# Editing a minibinder against the regulatory protein RecX

Target, RecX from Micrococcales: MSPGQARARRGKTFGARGADHPSGDGADDARPDEDPQAENVLAEDPQLQEERAREYLLRSLGAAARTRHQLSQGLARRNVDPELAERLLDRFTEVGLIDDAELARTLVRTRVAERHLSRRALAVELRRKGIADDDARAALERIDDDLQEETARAFVASRIRRASSLDPVTRSRRLVGALARKGYSAEVATRVVREALAADAAARDEDDFRS

Starting binder, 65 residues: MTRRERLEAIYRAFRRQLGELEEELSDEGIERLRRNGYTSDDIEELHAKRKRVKRLIRILEEELA

A model of the two together, with the target as the first chain:
């Protein structure tokens, strides 16, 4: 139990002990209990290659949700015949073990909630993971302008007290820059910061009347 | 190890993983996670993992049948 370690728990809680341990980010290609030398020898027998490739996919998906692209790269690194790899990936997609559309939706939700990323930054991340444009577009549809601004406002609210000792111009510049690094447009960033600083100033003026 | 023995080992690992997830996602488990700072999104990731592991188990049961 680690209350101060909430960020470190990204990889697991107790659920990781009995299986291939996910490291807590979806980018890892953790090879399960396979011997790399055994994989190379088996590449000569097509039936054994298929069995080992299927076992790799099962173990990899047990460790973490994976995009089709990530799994394709893993099979290529294991010298799996490209036609065999495509057939296996098609089969795993057909039975629902590979579902890039579902994974894209999950990534969008968690990145907005945990990291306050903009729609633009999320589109870049989805492309980097190899998610097809149609799946990425569908996942991003849930982020309308209202949610974008709400997410930006939440980020600023979480940061505004850290800058309270700075002059107003420096506070504004830092907060706008932080939103820009999350992928928000200059228009949205400037508006959200201006509104937040005005509300903060009004609240501080009320407190000072009691002094 | 035979193909069947390898698949049975994978199956047992997924069964253990599912058991741990079911405990974490019980009413008592969720309360404990929230006390330790887990967000609703963190808990939804555990639900998604349980769904994926259940599907893996079903596929292995069909192959081992």

The site was largely helical. The binder's first helix lay along target E51, E55, R59 and G62. Its third helix crossed a nonpolar patch around target L61, V95 and L97 and reached the charged stretch from target E102 to E114.

All structures here were computed, and every verdict on binding came from a prediction of the interface rather than a measurement. Each candidate was compared with the parent sequence, the best design up to that point. Edits always refer to the binder.

## E24Q/K49E

Binder E24, in the first helix, had no lasting contact, while K49, in the third, grazed target G62. The candidate was expected to be a stronger binder and became the parent sequence. The binder repositioned, with Q24 still free and E49 brushing target T13. Such light contacts did not explain the gain.

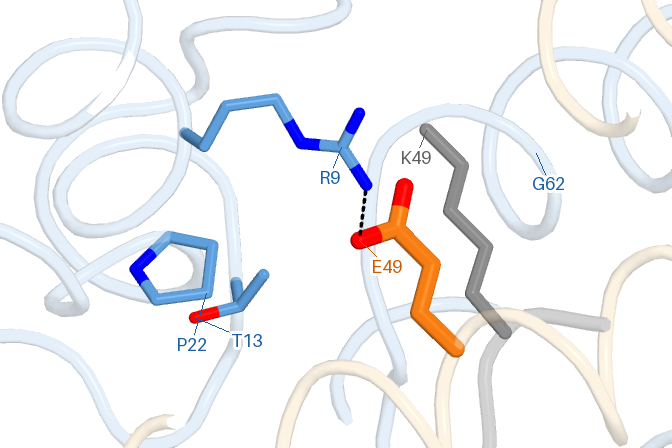
K49E near target R9, T13, P22 and G62, with the old side chain gray, the new one orange and target residues blue. These views use one predicted model apiece and draw its polar contacts as dashes; the discussion ignores those that don't recur across predictions.

## R6M/E49D

Binder R6, in the first helix, formed salt bridges with target E51 and E55, and E49 brushed target T13. These edits were expected to reduce affinity sharply. No reliable pose emerged, plausibly because methionine could not pair with the acidic residues.

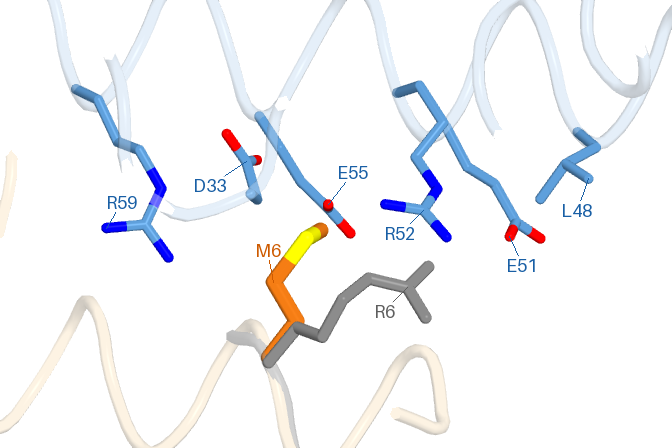
R6M overlaid on the parent's pose, near target E51, R52 and E55.

## F14L/E45R

Binder F14, in the first helix, rested on target G62. E45, in the third, met target G15 and A16 and lay near the like-charged E114. A much weaker binder was expected. In a shifted pose, L14 still covered target G62, and R45 touched target T110 and paired with E114. That attractive pairing may have been outweighed by the loss of a broad ring against glycine.

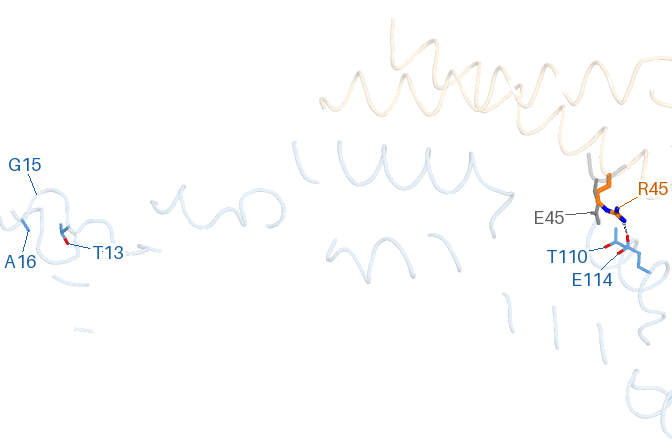
E45R with target G15, A16, T110 and E114.

## R3M/E23R

In the binder's first helix, R3 lay against target E51 and E23 had no regular partner. Affinity was expected to fall steeply. The pose moved and binder R6 stopped leaning on target R52, but M3 kept the contact with target E51 and R23 stayed free, leaving the cause unclear.

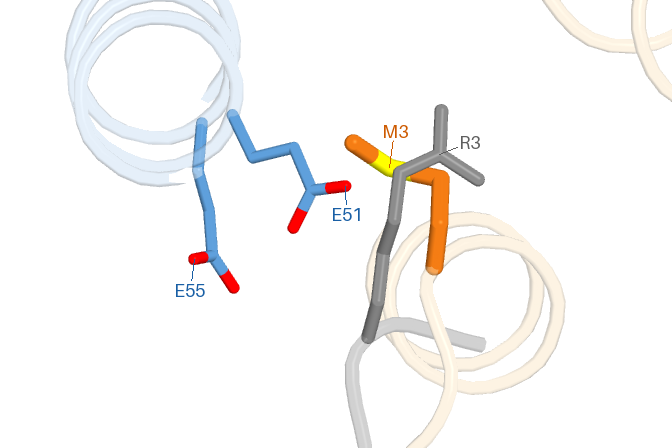
R3M beside target E51 and E55.

## F14Y/R55L

Binder F14 covered target G62, and R55, in the third helix, lay across target G96 and L97. This pair was expected to reduce affinity. Both replacements kept those contacts, and Y14 added a hydrogen bond to the backbone of target L58. However, binder I10 lost target E55 and binder R6 left target R52, suggesting that the added hydroxyl disturbed the first helix's fit.

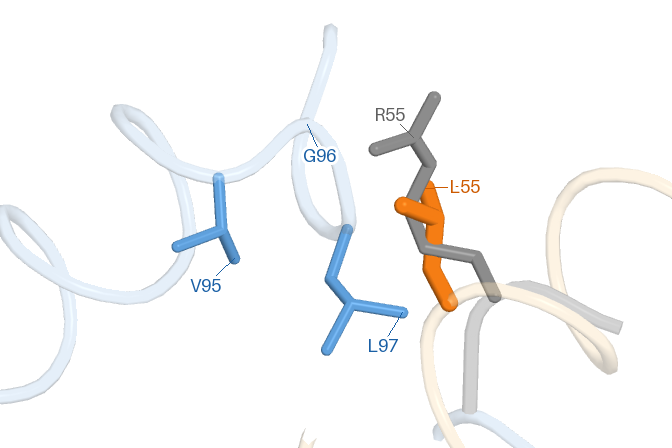
R55L against target V95, G96 and L97.

## F14I/R55I/E63Y

Alongside binder F14 on target G62 and binder R55 on target G96 and L97, this candidate changed E63, whose salt bridge tied the third helix to target R54. It was expected to be a far weaker binder, and its placement was uncertain. The missing charge pair or the poorer helix-forming tendency of isoleucine could have contributed.

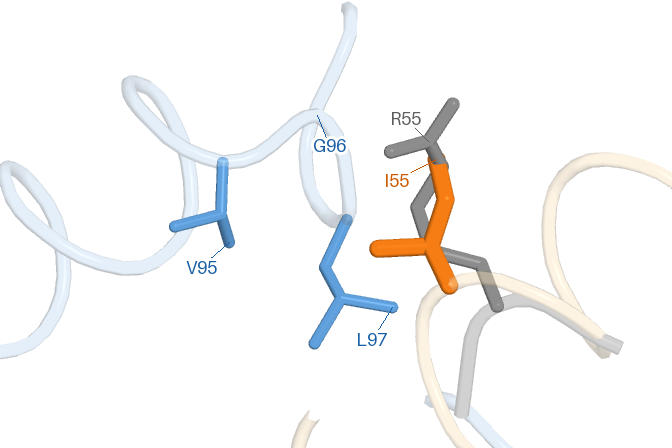
R55I with target V95, G96 and L97.

## R3L/Q24K

Binder R3 touched target E51, whereas Q24 had no steady partner. A large loss of affinity was expected, with no dependable pose. Leucine may have been a poor neighbour for the glutamate, although charge alone need not have been the reason.

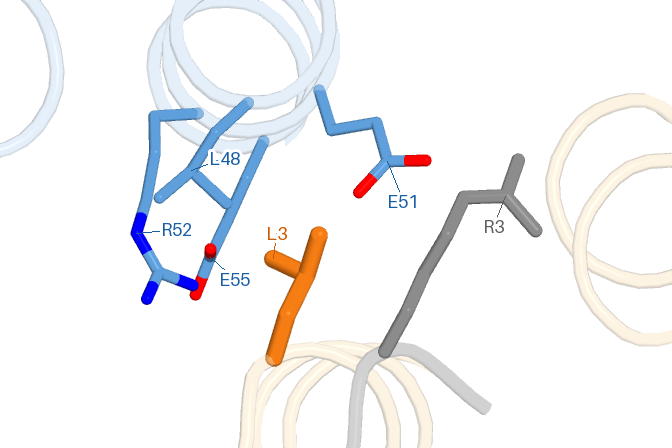
R3L near target L48, E51, R52 and E55.

## I10H/F14I/Q24S

In the binder's first helix, I10 sat against target E55 and R59, F14 covered target G62, and Q24 was free. The edits were expected to weaken binding greatly. In the altered pose, H10 met target L58 and R59, I14 stayed on target G62 and S24 remained free. Binder Q17 lost its hydrogen bond to the backbone of target G62, suggesting that the new shapes seated the helix less well.

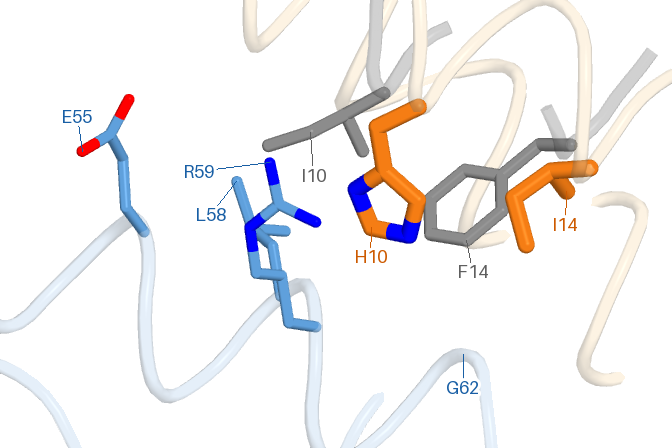
I10H and F14I with target E55, L58, R59 and G62.

## I10Q/E20D/L56I

Binder I10 contacted target E55 and R59, E20 in the same helix had no stable contact, and third-helix L56 nestled against target L61 and L97. The result was expected to be a weaker binder. As the pose shifted, D20 stayed free, I56 added target L58, and binder D41 paired with target R109. Yet Q10 lost target R59 and binder K51 lost its salt bridge to target E102, which perhaps cost more.

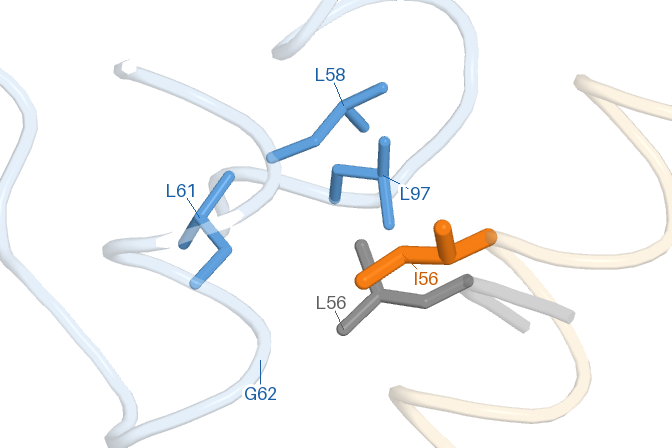
L56I among target L58, L61, G62 and L97.

## E20K/D41N

Binder E20 lacked a regular partner, and D41, in the third helix, just reached target A113. The edits were expected to enhance affinity, and both entered the parent sequence. K20 remained free, while N41 lightly touched target R109, T110, A113 and E114. Removing an acid near target E114 may have eased repulsion, though neither edit was tested alone.

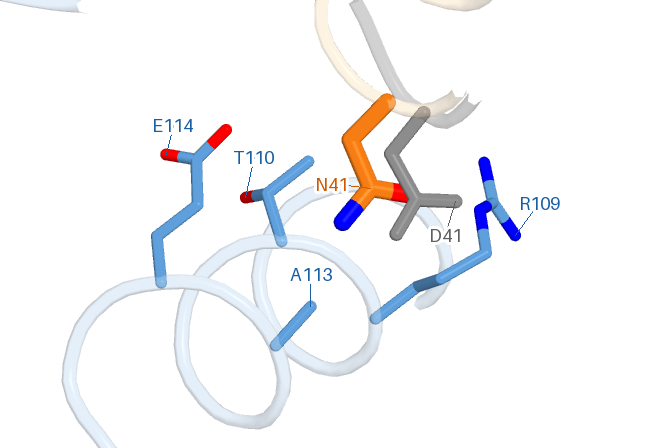
D41N beside target R109, T110, A113 and E114.

## Q17V/E63D

Binder Q17, in the first helix, hydrogen-bonded to the backbone of target G62, and E63 now only skimmed target R54. Expected affinity dropped markedly, and the binder could not be placed with confidence. Valine's side chain cannot form that hydrogen bond, a likely contributor.

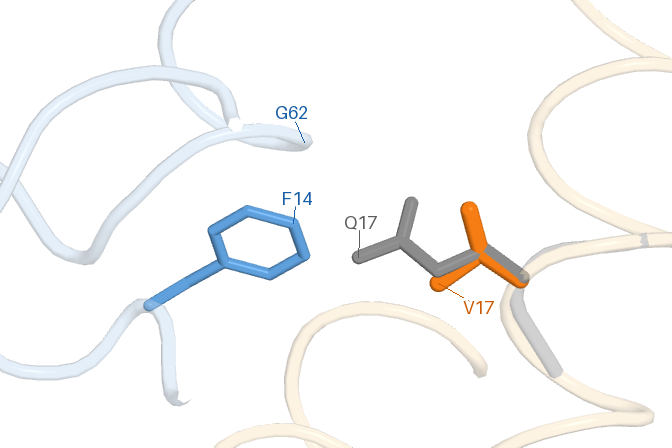
Q17V overlaid on the parent's pose, near target F14 and G62.

## L7N/E49Q/R58Q

First-helix L7 of the binder grazed target E55 and L58. In the third helix, E49 was now free and R58 brushed target V95. This candidate was expected to be a much weaker binder. N7 hydrogen-bonded to target R54, Q49 skimmed target G62 and A63, and Q58 lost contact. The accompanying shift, possibly the real cost, loosened binder R6 from target E55 and binder I10 from target R59.

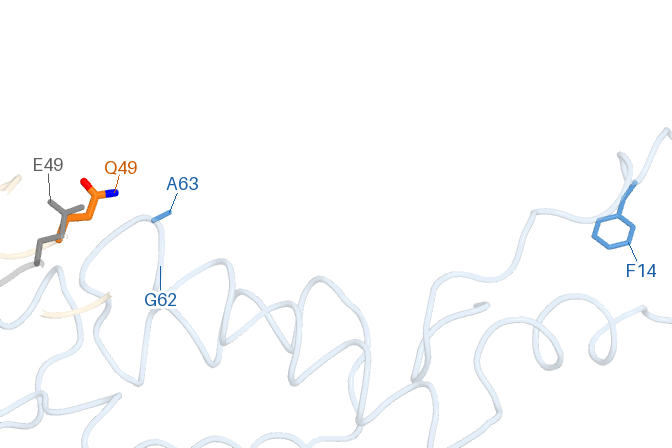
E49Q near target F14, G62 and A63.

## R6Y/Y38D/E45Q

Binder R6 paired with target E51 and E55, loop residue Y38 grazed target R10, and binder E45 lay near target E114. The combination was expected to reduce affinity severely. No convincing pose was found, as with R6M, again pointing to the lost positive charge.

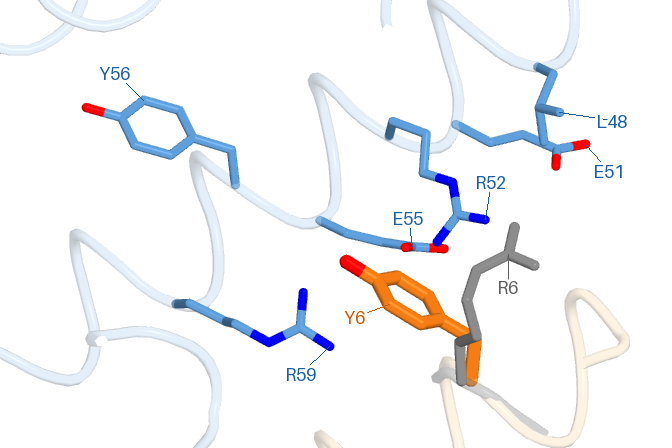
R6Y overlaid on the parent's pose, near target E51, R52, E55 and R59.

## R3D/E44R

Binder R3 lay on target E51, close to target R54, and third-helix E44 formed a salt bridge with target R109. With both charges reversed, a far weaker binder was expected. The pose changed: D3 moved to target R91, R44 lost contact, and binder R6 no longer paired with target E55. Each new charge matched that of the former partner, so repulsion was a likely cause.

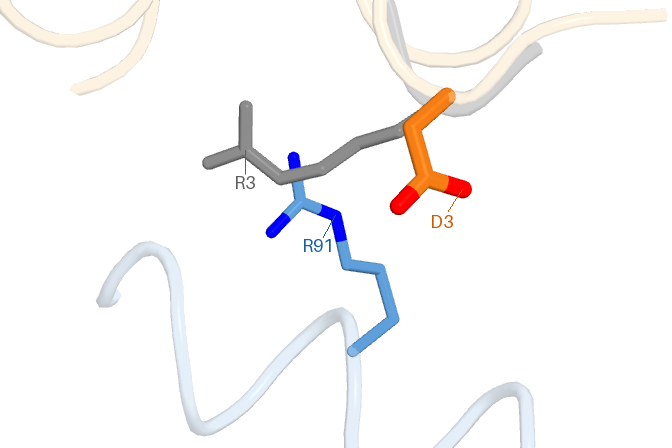
R3D near target R91, with the old binder overlaid on the new pose.

## I10V/Y38K

Binder I10 rested on target E55 and R59, and Y38 lightly touched target R10. These edits were expected to lower affinity substantially and yielded no trustworthy pose. Valine may have been too short to span its partners, or lysine unwelcome near the arginine.

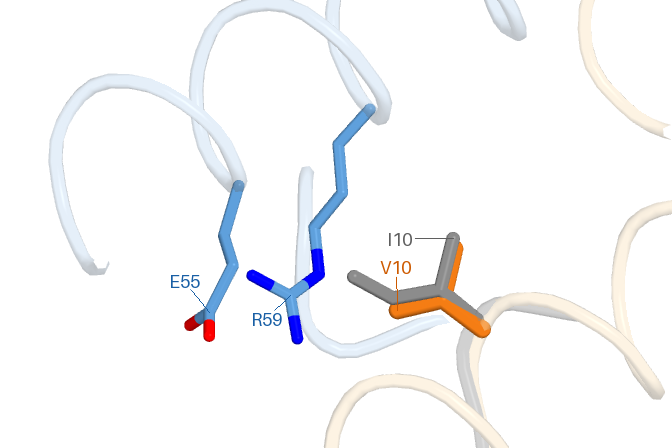
I10V overlaid on the parent's pose, beside target E55 and R59.

## R3Y/Q17T/R52L

Binder R3 touched target E51, and Q17 bonded to the backbone of target G62. Third-helix R52 hydrogen-bonded to the backbone of target L61 and lay over target A64 and A65. The candidate was expected to bind far more weakly, with its pose unresolved. Threonine is short and leucine nonpolar, so both backbone bonds were probably forfeited.

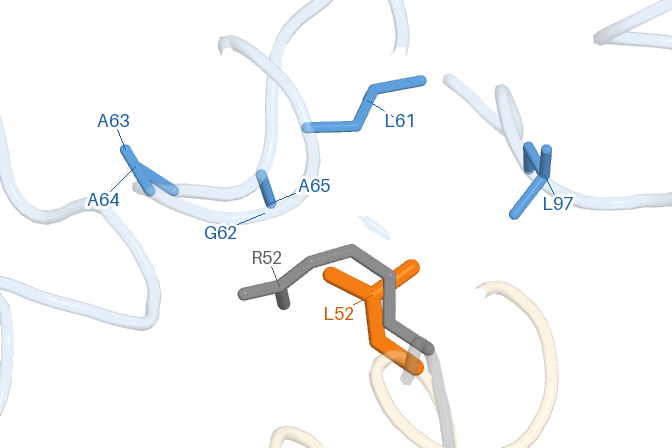
R52L with target L61, G62, A64 and A65.

## R3Y/E45N/R55L

Binder R3 touched target E51 near the like-charged R54, and binder E45 lay near target E114. Binder R55 now bonded to the backbone of target G96 and paired with target E102. These edits were expected to enhance affinity and were retained.

In the shifted pose, Y3 lay on target E51, L55 covered target G96 and L97, and both N45 and N41 hydrogen-bonded to target R109. Binder R6 gave up its salt bridge to target E51 but kept the one to E55. Less repulsion and a better nonpolar fit may have helped together. R3Y and R55L had each appeared in a candidate predicted to be weaker, so those setbacks may have arisen from their companion edits.

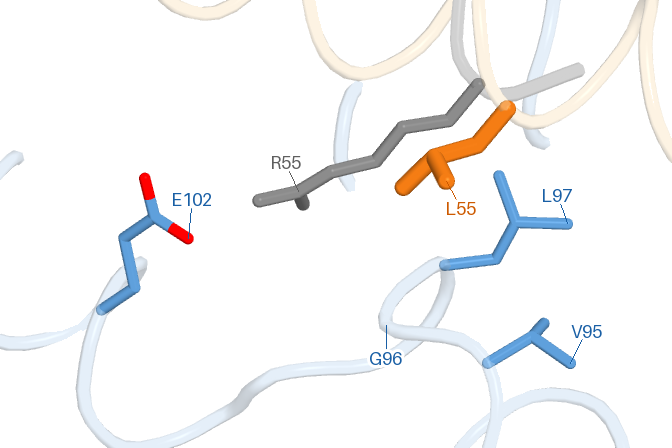
R55L with target V95, G96, L97 and E102.

## The resulting design

The last candidate was the best overall, carrying R3Y/E20K/E24Q/D41N/E45N/K49E/R55L. It had a confidently modelled interface and was expected to be a much stronger binder than the starting design.

Final binder: MTYRERLEAIYRAFRRQLGKLEEQLSDEGIERLRRNGYTSNDIENLHAERKRVKLLIRILEEELA

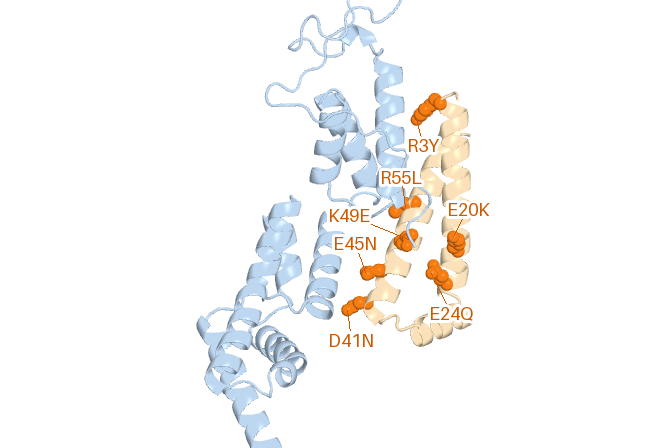
The final complex, with the target pale blue, the binder pale orange and side chains that differ from the start as orange spheres.

## What RecX wants from a binder

Because edits came in groups, preferences at single positions remained inferences. On the binder's first helix, the predictions favored a positive R6 for target E55, a full-length nonpolar I10 against target E55 and R59, and the plain ring of F14 over target G62. Long hydrogen-bond donors, binder Q17 and R52, suited the backbone of target G62 and L61, respectively.

On the third helix, they favored nonpolar L55, L56 and I59 over the patch around target L97. Neutral amides at binder positions 41 and 45 could bond to target R109 without repelling target E114. Binder E44, K51 and E63 supplied opposite charges for target R109, E102 and R54.

The predictions argued against neutralizing binder R6, shortening I10 or Q17, replacing F14, or setting like charges against target E51 and R109. A new salt bridge or hydrogen bond was no assurance of higher predicted affinity when the surrounding fit changed.